# Antibody variants against a Bacillales thioesterase

A loop histidine stands out on the target, a thioesterase from Bacillales, because both chains of the starting antibody Fv close around it. The heavy chain also covers neighboring strands, while the light chain lies along a highly charged loop.

Target sequence: MEDVLEIVVRSTEIDVNGHVNNAKYLEYLEWGREGWYEKADLPYDKFLNMGIQTVTVNININYRKECRQNDQLSIITRPEKVGRNSYVLLQEIFNQHGVKCADALITCVAMDAETRKSREVPDELRALFN

Starting design: VH: EVQLVQSGAEVKKPGESLKISCKGSGYTSTLYAIGWVRQMPGKGLEWMGIIFIQYGVARYSPSFQGQVTISADKSITTAYLQWSSLKASDTAMYYCARKDLSSDKGFEHWGQGTLVTVSS VL: DIVMTQTPLSSPVTLGQPASISCRSSQSLTDFFGNISLYWLQQRPGQPPRLLIYEASNRLSGVPDRFSGSGAGTDFTLKISRVEAEDVGVYYCMQSLGKPITFGGGTKVEIK

This is the structural model for those sequences.
């Protein structure tokens, strides 16, 4: 299952070089993941009720093309692979012309909210990786 | 090989609706976009808009926003260009083109064109 | 909109001789990473456009090596080293950096 978040690059997101700040790409990706969890019916409240947190432990991002003010970006989030206690999401950013501006592999770990230790990825989340 | 086959020529009157199609074949990937280009008689090329087939997301050049609708049916690998009310100024050749979203090569594959003639 | 200006409008050429087509953009097409969002299309009489050159200088597979693209920033050139009868048509430059995508006005290549 995949999700698409659409945004417009605002002037406050542009660095002194006239392109999107590198850290802002990570925020776009985070917003994309939030939308993906919501579409999967795994909102924050549901994870809280399960005693589970998901934690991002690694982001491998490639910056390929410049994003500019007023670009219309599509942030695509989809399941890549799942292990016992961890999973990987693939995220891609395309501009309004179908040009890939960035792609990333996001490694996440399921964590027991009380003990703060890693735990098995819950079945509800694992099912999304078929 | 990737091929794009467009629907046949159309002769219409002002105020009529029209939906033309661009059907792809030879695809092994669902990560592509279809763009639409207008060429008025004896004129150059004009970009109209693009659709990301997998997600159904359409984007338009400002001069075509609200003037046409770009849509797709990914189950039959087909993109559409549609007018709710044609004008004589819509008389033109319309091309579709395909871009692989993972490639820097641009719009590699072009349909044969659909001639639309709008006259009273 | 990024304006694309092509010269000449018409290029009559003796068979076997070179042709050169200029395209100038109203703003740089080279991004911060060095990518160049400039493309060249060929449209033979009665045919759809055909992509020849991507990213200013890269020939698409199947395009004869007599076609070459060059340039960066705002000034770009398409060269045909030895024009053949099948090269007759209109050539367009295209940019995909700005919104919307825009084309040059076209250059007609014909045999004299």
């Amino acid at each position: 299952m995949e999700d698409v978040l659409e945004i417009v690059v605002r002037s406050t997101e542009i660095d002194v070089n006239g392109h999107v700040n590198n850290a802002k790409y990570l925020e776009y990706l985070e917003w994309g993941r939030e939308g993906w969890y919501e579409k999967a019916d795994l909102p924050y409240d549901k994870f809280l009720n399960m005693g589970i947190q998901t934690v991002t432990v690694n982001i491998n991002i490639n910056y390929r093309k410049e994003c500019r003010q007023n670009d219309q970006l599509s942030i695509i989030t989809r399941p890549e692979k799942v292990g016992r206690n961890s999973y990987v999401l693939l995220q891609e950013i395309f501009n309004q012309h179908g040009v890939k501006c960035a792609d990333a592999l996001i490694t996440c770990v399921a964590m027991d909210a009380e003990t703060r230790k890693s735990r098995e990825v819950p079945d509800e989340l694992r099912a999304l990786f078929n | 090989e990737v091929q794009l086959v467009q629907s046949g020529a159309e002769v219409k009157k002002p105020g009529e609706s029209l939906k033309i199609s661009c059907k792809g074949s030879g695809y092994t990937s669902t990560l592509y976009a279809i763009g639409w280009v207008r060429q008025m008689p004896g004129k150059g090329l004009e970009w109209m808009g693009i659709i990301f087939i997998q997600y159904g997301v359409a984007r338009y050049s400002p001069s075509f926003q609200g003037q046409v609708t770009i849509s797709a049916d990914k189950s039959i690998t087909t993109a559409y260009l549609q007018w709710s009310s044609l004008k004589a100024s819509d008389t033109a050749m319309y091309y579709c083109a395909r871009k692989d979203l993972s490639s820097d090569k641009g719009f590699e594959h072009w349909g044969q064109g659909t001639l639309v003639t709008v006259s009273s | 909109d990024i304006v694309m200006t092509q010269t000449p409008l018409s290029s009559p050429v003796t068979l076997g001789q070179p042709a050169s087509i200029s395209c100038r953009s109203s703003q740089s097409l080279t991004d911060f990473f060095g990518n160049i969002s400039l493309y060249w299309l060929q449209q033979r009489p009665g045919q759809p456009p055909r992509l020849l050159i991507y990213e200013a200088s890269n020939r698409l597979s199947g395009v004869p090596d007599r076609f070459s693209g060059s340039g960066a920033g705002t000034d770009f050139t398409l060269k045909i080293s030895r024009v053949e009868a099948e090269d007759v048509g209109v050539y367009y430059c295209m940019q995909s950096l700005g919104k919307p995508i825009t084309f040059g006005g076209g250059t007609k290549v014909e045999i004299k």

All structures and effects are computed rather than measured, with each effect reflecting how a predicted interface is rated. Residues are numbered sequentially along each chain, and the baseline is the best design at that point.

## Heavy-chain Phe52 to Leu

Changing heavy-chain Phe52 to Leu has a positive predicted effect, and the variant becomes the baseline. The CDR-H2 phenylalanine rests against target Gly98, whereas leucine only grazes target Ser74. The smaller side chain may fit more easily, but the contacts do not explain the gain.

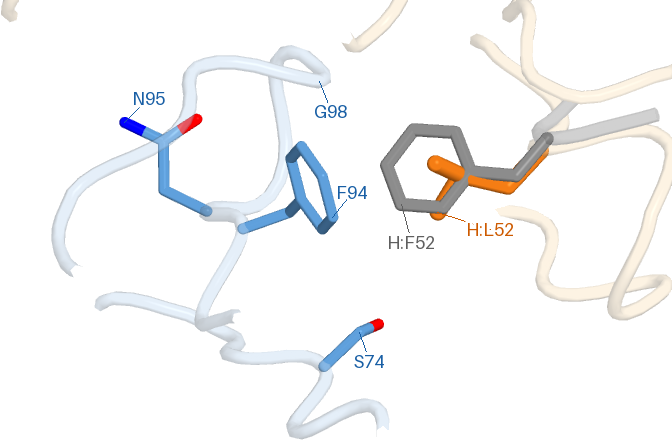
Heavy-chain Phe52 to Leu, with the old side chain gray, the new one orange, and target Ser74, Phe94, Asn95 and Gly98 blue. Only one of the repeated predictions is pictured each time, with dashes for its possible hydrogen bonds; the text counts only contacts that most of the models share.

## Heavy-chain Leu52 to Arg and Val57 to Tyr

Heavy-chain Leu52 to Arg with Val57 to Tyr is strongly disfavored by the calculation, so the baseline stands. These CDR-H2 residues originally meet the target strands at Ser74 and Glu6, respectively. The variant cannot be placed reliably on the target; crowding by either larger side chain is a possible cause.

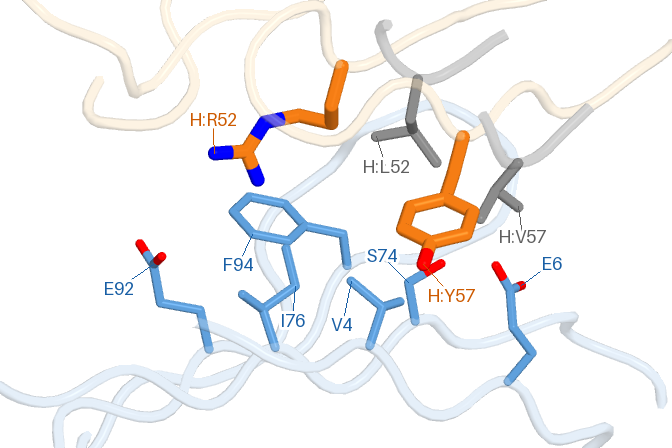
Heavy-chain Leu52 to Arg and Val57 to Tyr, with target residues including Glu6, Ser74 and Phe94.

## Light-chain Pro100 to Thr

Light-chain Pro100 to Thr comes out ahead in the prediction and is kept. Both residues only brush target His97, but the surrounding CDR-L3 contacts shift. Light-chain Ser96 now meets that histidine, and light-chain Lys99 trades its earlier contacts with target Asn70, Gln72 and Gln96 for backbone hydrogen bonds to target Gln96 and His97. Removing the rigid proline may let the loop settle more closely.

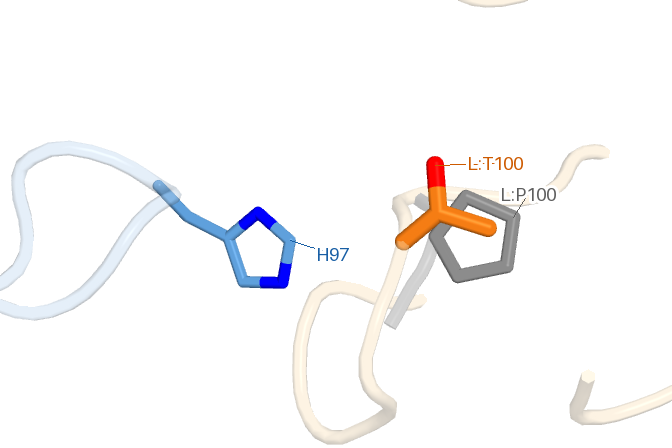
Light-chain Pro100 to Thr beside target His97.

## Heavy-chain Val57 to His and light-chain Gly98 to Leu

With heavy-chain Val57 to His and light-chain Gly98 to Leu, predicted affinity is much lower, and neither is retained. In the baseline, the valine lies against target Val4 and Glu6, and the CDR-L3 glycine backbone hydrogen-bonds to target His97. No dependable binding geometry emerges for the variant. Either site may accommodate bulk poorly.

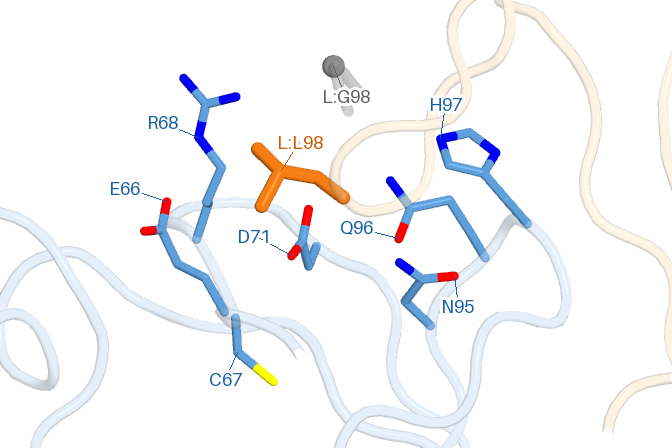
Light-chain Gly98 to Leu, overlaid on the earlier design's pose, among target residues including Glu66, Arg68 and His97.

## Heavy-chain Gln54 to Glu and light-chain Asn35 to Gly

Pairing heavy-chain Gln54 to Glu with light-chain Asn35 to Gly is computed to be highly unfavorable, leaving the baseline unchanged. In CDR-H2, a hydrogen bond to target Glu2 gives way to a close approach of negative charges. In CDR-L1, glycine loses the hydrogen bond to the target Arg64 backbone and most contact with target Lys65. Both changes plausibly contribute.

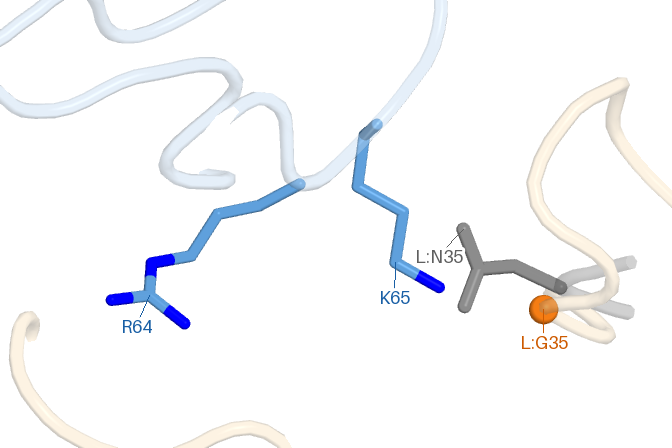
Light-chain Asn35 to Gly next to target Arg64 and Lys65.

## Light-chain Leu97 to Phe

Light-chain Leu97 to Phe is roughly neutral in the prediction and is not adopted. Either CDR-L3 side chain leans on target Arg68, and phenylalanine adds a hydrogen bond to it through the backbone. Leucine apparently supplies enough nonpolar surface already.

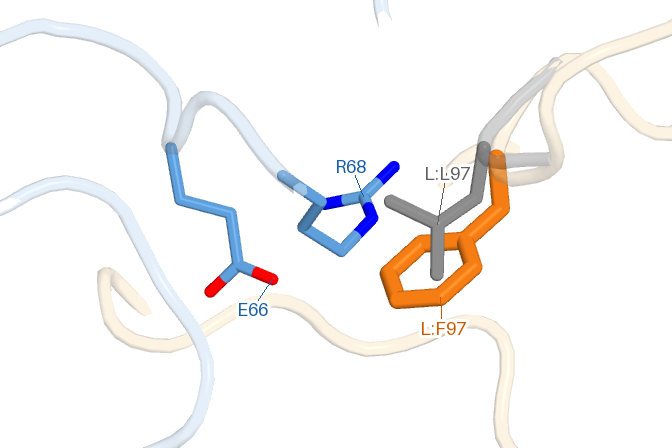
Light-chain Leu97 to Phe with target Glu66 and Arg68.

## Light-chain Phe33 to Tyr

Predicted affinity is about the same after light-chain Phe33 to Tyr, so phenylalanine stays. Both CDR-L1 rings lie along target Tyr63, Lys65 and Glu66, and tyrosine also reaches target Arg64. The shared ring seems to matter more than the hydroxyl.

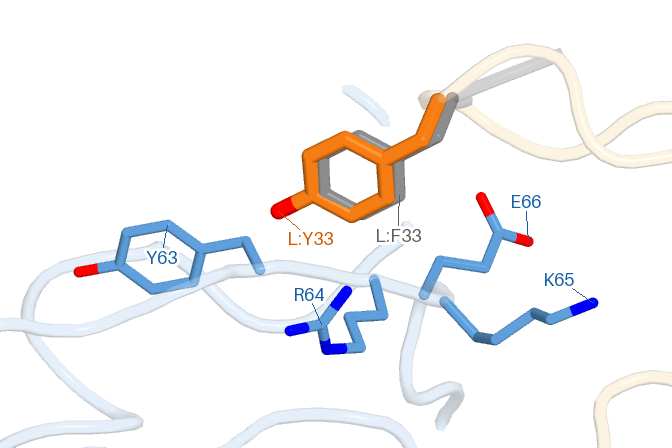
Light-chain Phe33 to Tyr along target Tyr63, Arg64, Lys65 and Glu66.

## Heavy-chain Leu31 to Asp and light-chain Lys99 to Glu

Heavy-chain Leu31 to Asp with light-chain Lys99 to Glu is favored by the calculation, and both enter the baseline. The CDR-H1 position has no persistent target contact before or after. In CDR-L3, glutamate keeps the backbone hydrogen bond to target Gln96, loses that to His97, and settles against target Asn70 with a new hydrogen bond. Heavy-chain Arg59 also gains a hydrogen bond to target Gln72. These polar contacts may explain the gain, although neither substitution is tested alone.

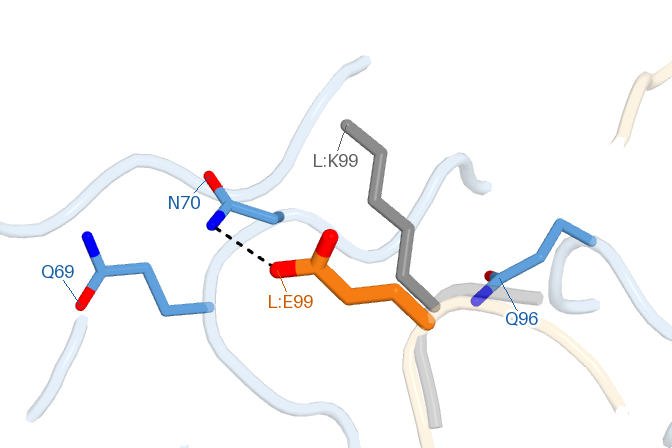
Light-chain Lys99 to Glu near target Gln69, Asn70 and Gln96.

## Heavy-chain Tyr55 to Asn and Lys99 to Arg

The variant carrying heavy-chain Tyr55 to Asn and Lys99 to Arg comes out far behind in the prediction and is dropped. The CDR-H2 tyrosine spans target Glu2, Val4 and Ile76 and hydrogen-bonds to Arg78; asparagine reaches only Val4. In CDR-H3, arginine keeps lysine's contact with target Gly98, loses Val99, and hydrogen-bonds to the His97 backbone. Lost aromatic coverage may dominate, despite a new salt bridge between heavy-chain Asp31 and target Arg78, but the substitutions cannot be separated.

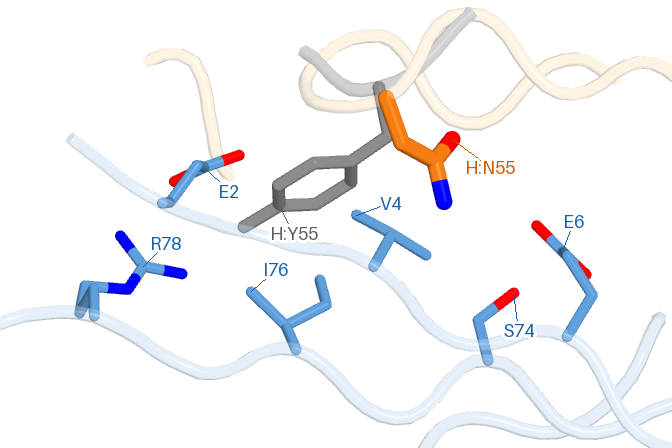
Heavy-chain Tyr55 to Asn over target residues including Glu2, Val4, Ile76 and Arg78.

## Light-chain Phe32 to Gly

Light-chain Phe32 to Gly has essentially no predicted effect, and the baseline holds. This CDR-L1 position loses contact with target His19, but its backbone still hydrogen-bonds to target Glu66. The ring therefore appears dispensable.

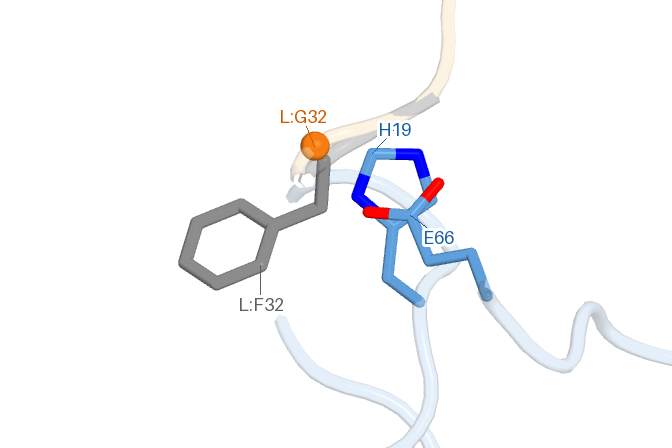
Light-chain Phe32 to Gly with target His19 and Glu66.

## Heavy-chain Lys99 to Ser and light-chain Gly98 to His

For heavy-chain Lys99 to Ser with light-chain Gly98 to His, the predicted effect is negative, and both are set aside. Serine gives up lysine's contacts with target Gly98 and Val99. The new histidine touches target Cys67 and hydrogen-bonds to Glu66, Arg68 and Asp71, but the backbone bond to target His97 disappears. Light-chain Leu97 also leaves target Arg68. The added contacts apparently fail to offset these losses.

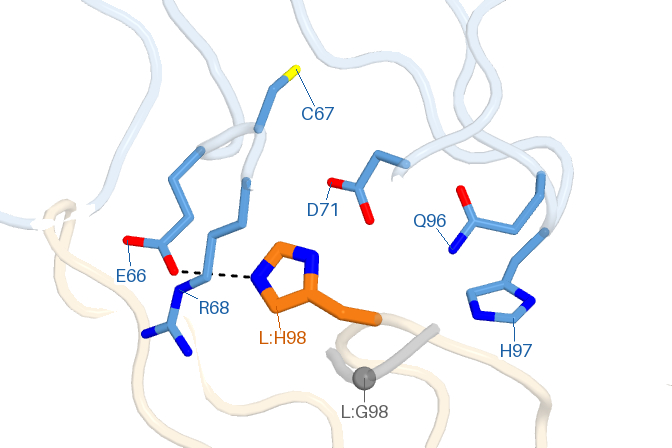
Light-chain Gly98 to His among target residues including Glu66, Arg68, Asp71 and His97.

## Heavy-chain Leu101 to Ile and light-chain Asn35 to Asp

Heavy-chain Leu101 to Ile with light-chain Asn35 to Asp lowers predicted affinity and is not kept. The CDR-H3 isoleucine stays on target Phe94 but exchanges Gly98 for Lys100. Aspartate forms a salt bridge with target Lys65 and loses the bond to the Arg64 backbone, probably because its side chain lacks asparagine's hydrogen-bond donor. CDR-H2 meanwhile gains contacts with target Glu92 and Phe94 and loses others with Glu2, Glu6 and Gln72, so the cost may be distributed.

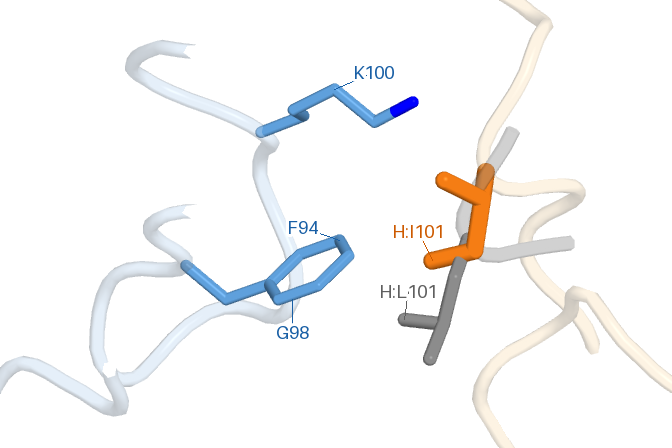
Heavy-chain Leu101 to Ile beside target Phe94, Gly98 and Lys100.

## Light-chain Asn35 to Asp and Gly98 to Leu

Together, light-chain Asn35 to Asp and Gly98 to Leu have a large negative predicted effect, and the baseline remains. The original residues hydrogen-bond to the target Arg64 backbone and to target His97, respectively. Both bonds may be disrupted, but the variant's placement is too uncertain to assign contacts.

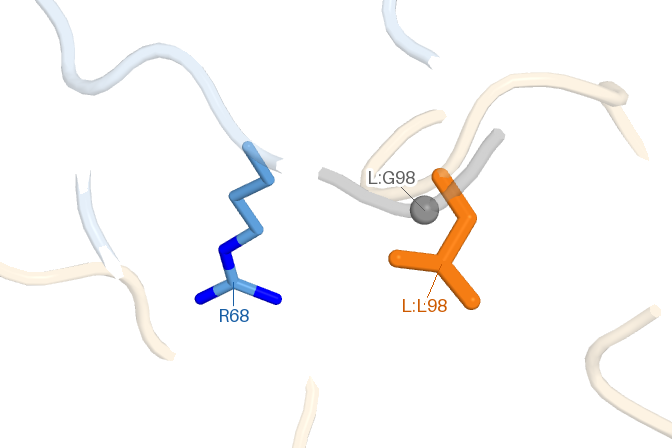
Light-chain Gly98 to Leu with target Arg68.

## Heavy-chain Ile53 to Val and light-chain Ser96 to Asn

Heavy-chain Ile53 to Val with light-chain Ser96 to Asn is computed to be favorable, and both are carried forward. Neither residue at the CDR-H2 position steadily touches the target, and the CDR-L3 asparagine sits against target His97 as serine does. These contacts leave the gain unexplained.

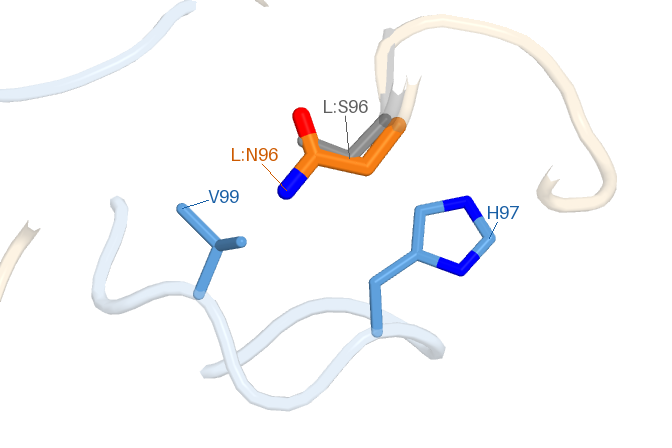
Light-chain Ser96 to Asn near target His97 and Val99.

## What the predictions favor

This last variant is the best overall and comes out far ahead of the start, with a confidently predicted interface. It carries heavy-chain Asp31, Leu52 and Val53, and light-chain Asn96, Glu99 and Thr100.

Final design: VH: EVQLVQSGAEVKKPGESLKISCKGSGYTSTDYAIGWVRQMPGKGLEWMGIILVQYGVARYSPSFQGQVTISADKSITTAYLQWSSLKASDTAMYYCARKDLSSDKGFEHWGQGTLVTVSS VL: DIVMTQTPLSSPVTLGQPASISCRSSQSLTDFFGNISLYWLQQRPGQPPRLLIYEASNRLSGVPDRFSGSGAGTDFTLKISRVEAEDVGVYYCMQNLGETITFGGGTKVEIK

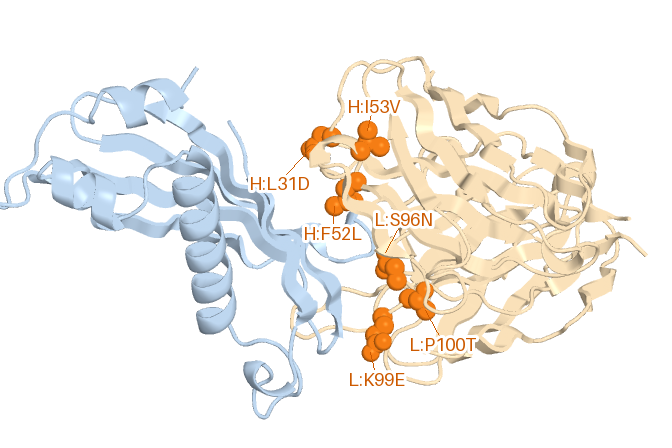
The final complex, with the target pale blue, the binder pale orange, and side chains that differ from the start as orange spheres.

The predictions favor surrounding target His97 with nonpolar heavy-chain Ile50 and light-chain Ile101, alongside light-chain Asn96 and the backbone of light-chain Gly98. Over the target strands, the modelled interface uses a broad aromatic at heavy-chain 55, a compact valine at 57, an arginine at 59 paired with target Glu6, and a leucine at 101 against target Phe94. Heavy-chain Lys99 lays its long side chain against target Gly98 and Val99.

Along the charged loop, the preferred design offers an aromatic at light-chain 33, a neutral amide at 35, a hydrophobic residue at 97 and a glutamate at 99. Acidic heavy-chain Asp104 and light-chain Glu55 pair with target Lys65, though neither is varied.

Only heavy-chain Leu52 and light-chain Thr100 show predicted gains in isolation. The cautions all come from paired substitutions and are less certain individually. The predictions disfavor variants that enlarge light-chain Gly98 or heavy-chain Val57, replace light-chain Asn35 or heavy-chain Lys99, shrink heavy-chain Tyr55, or place an acid beside target Glu2.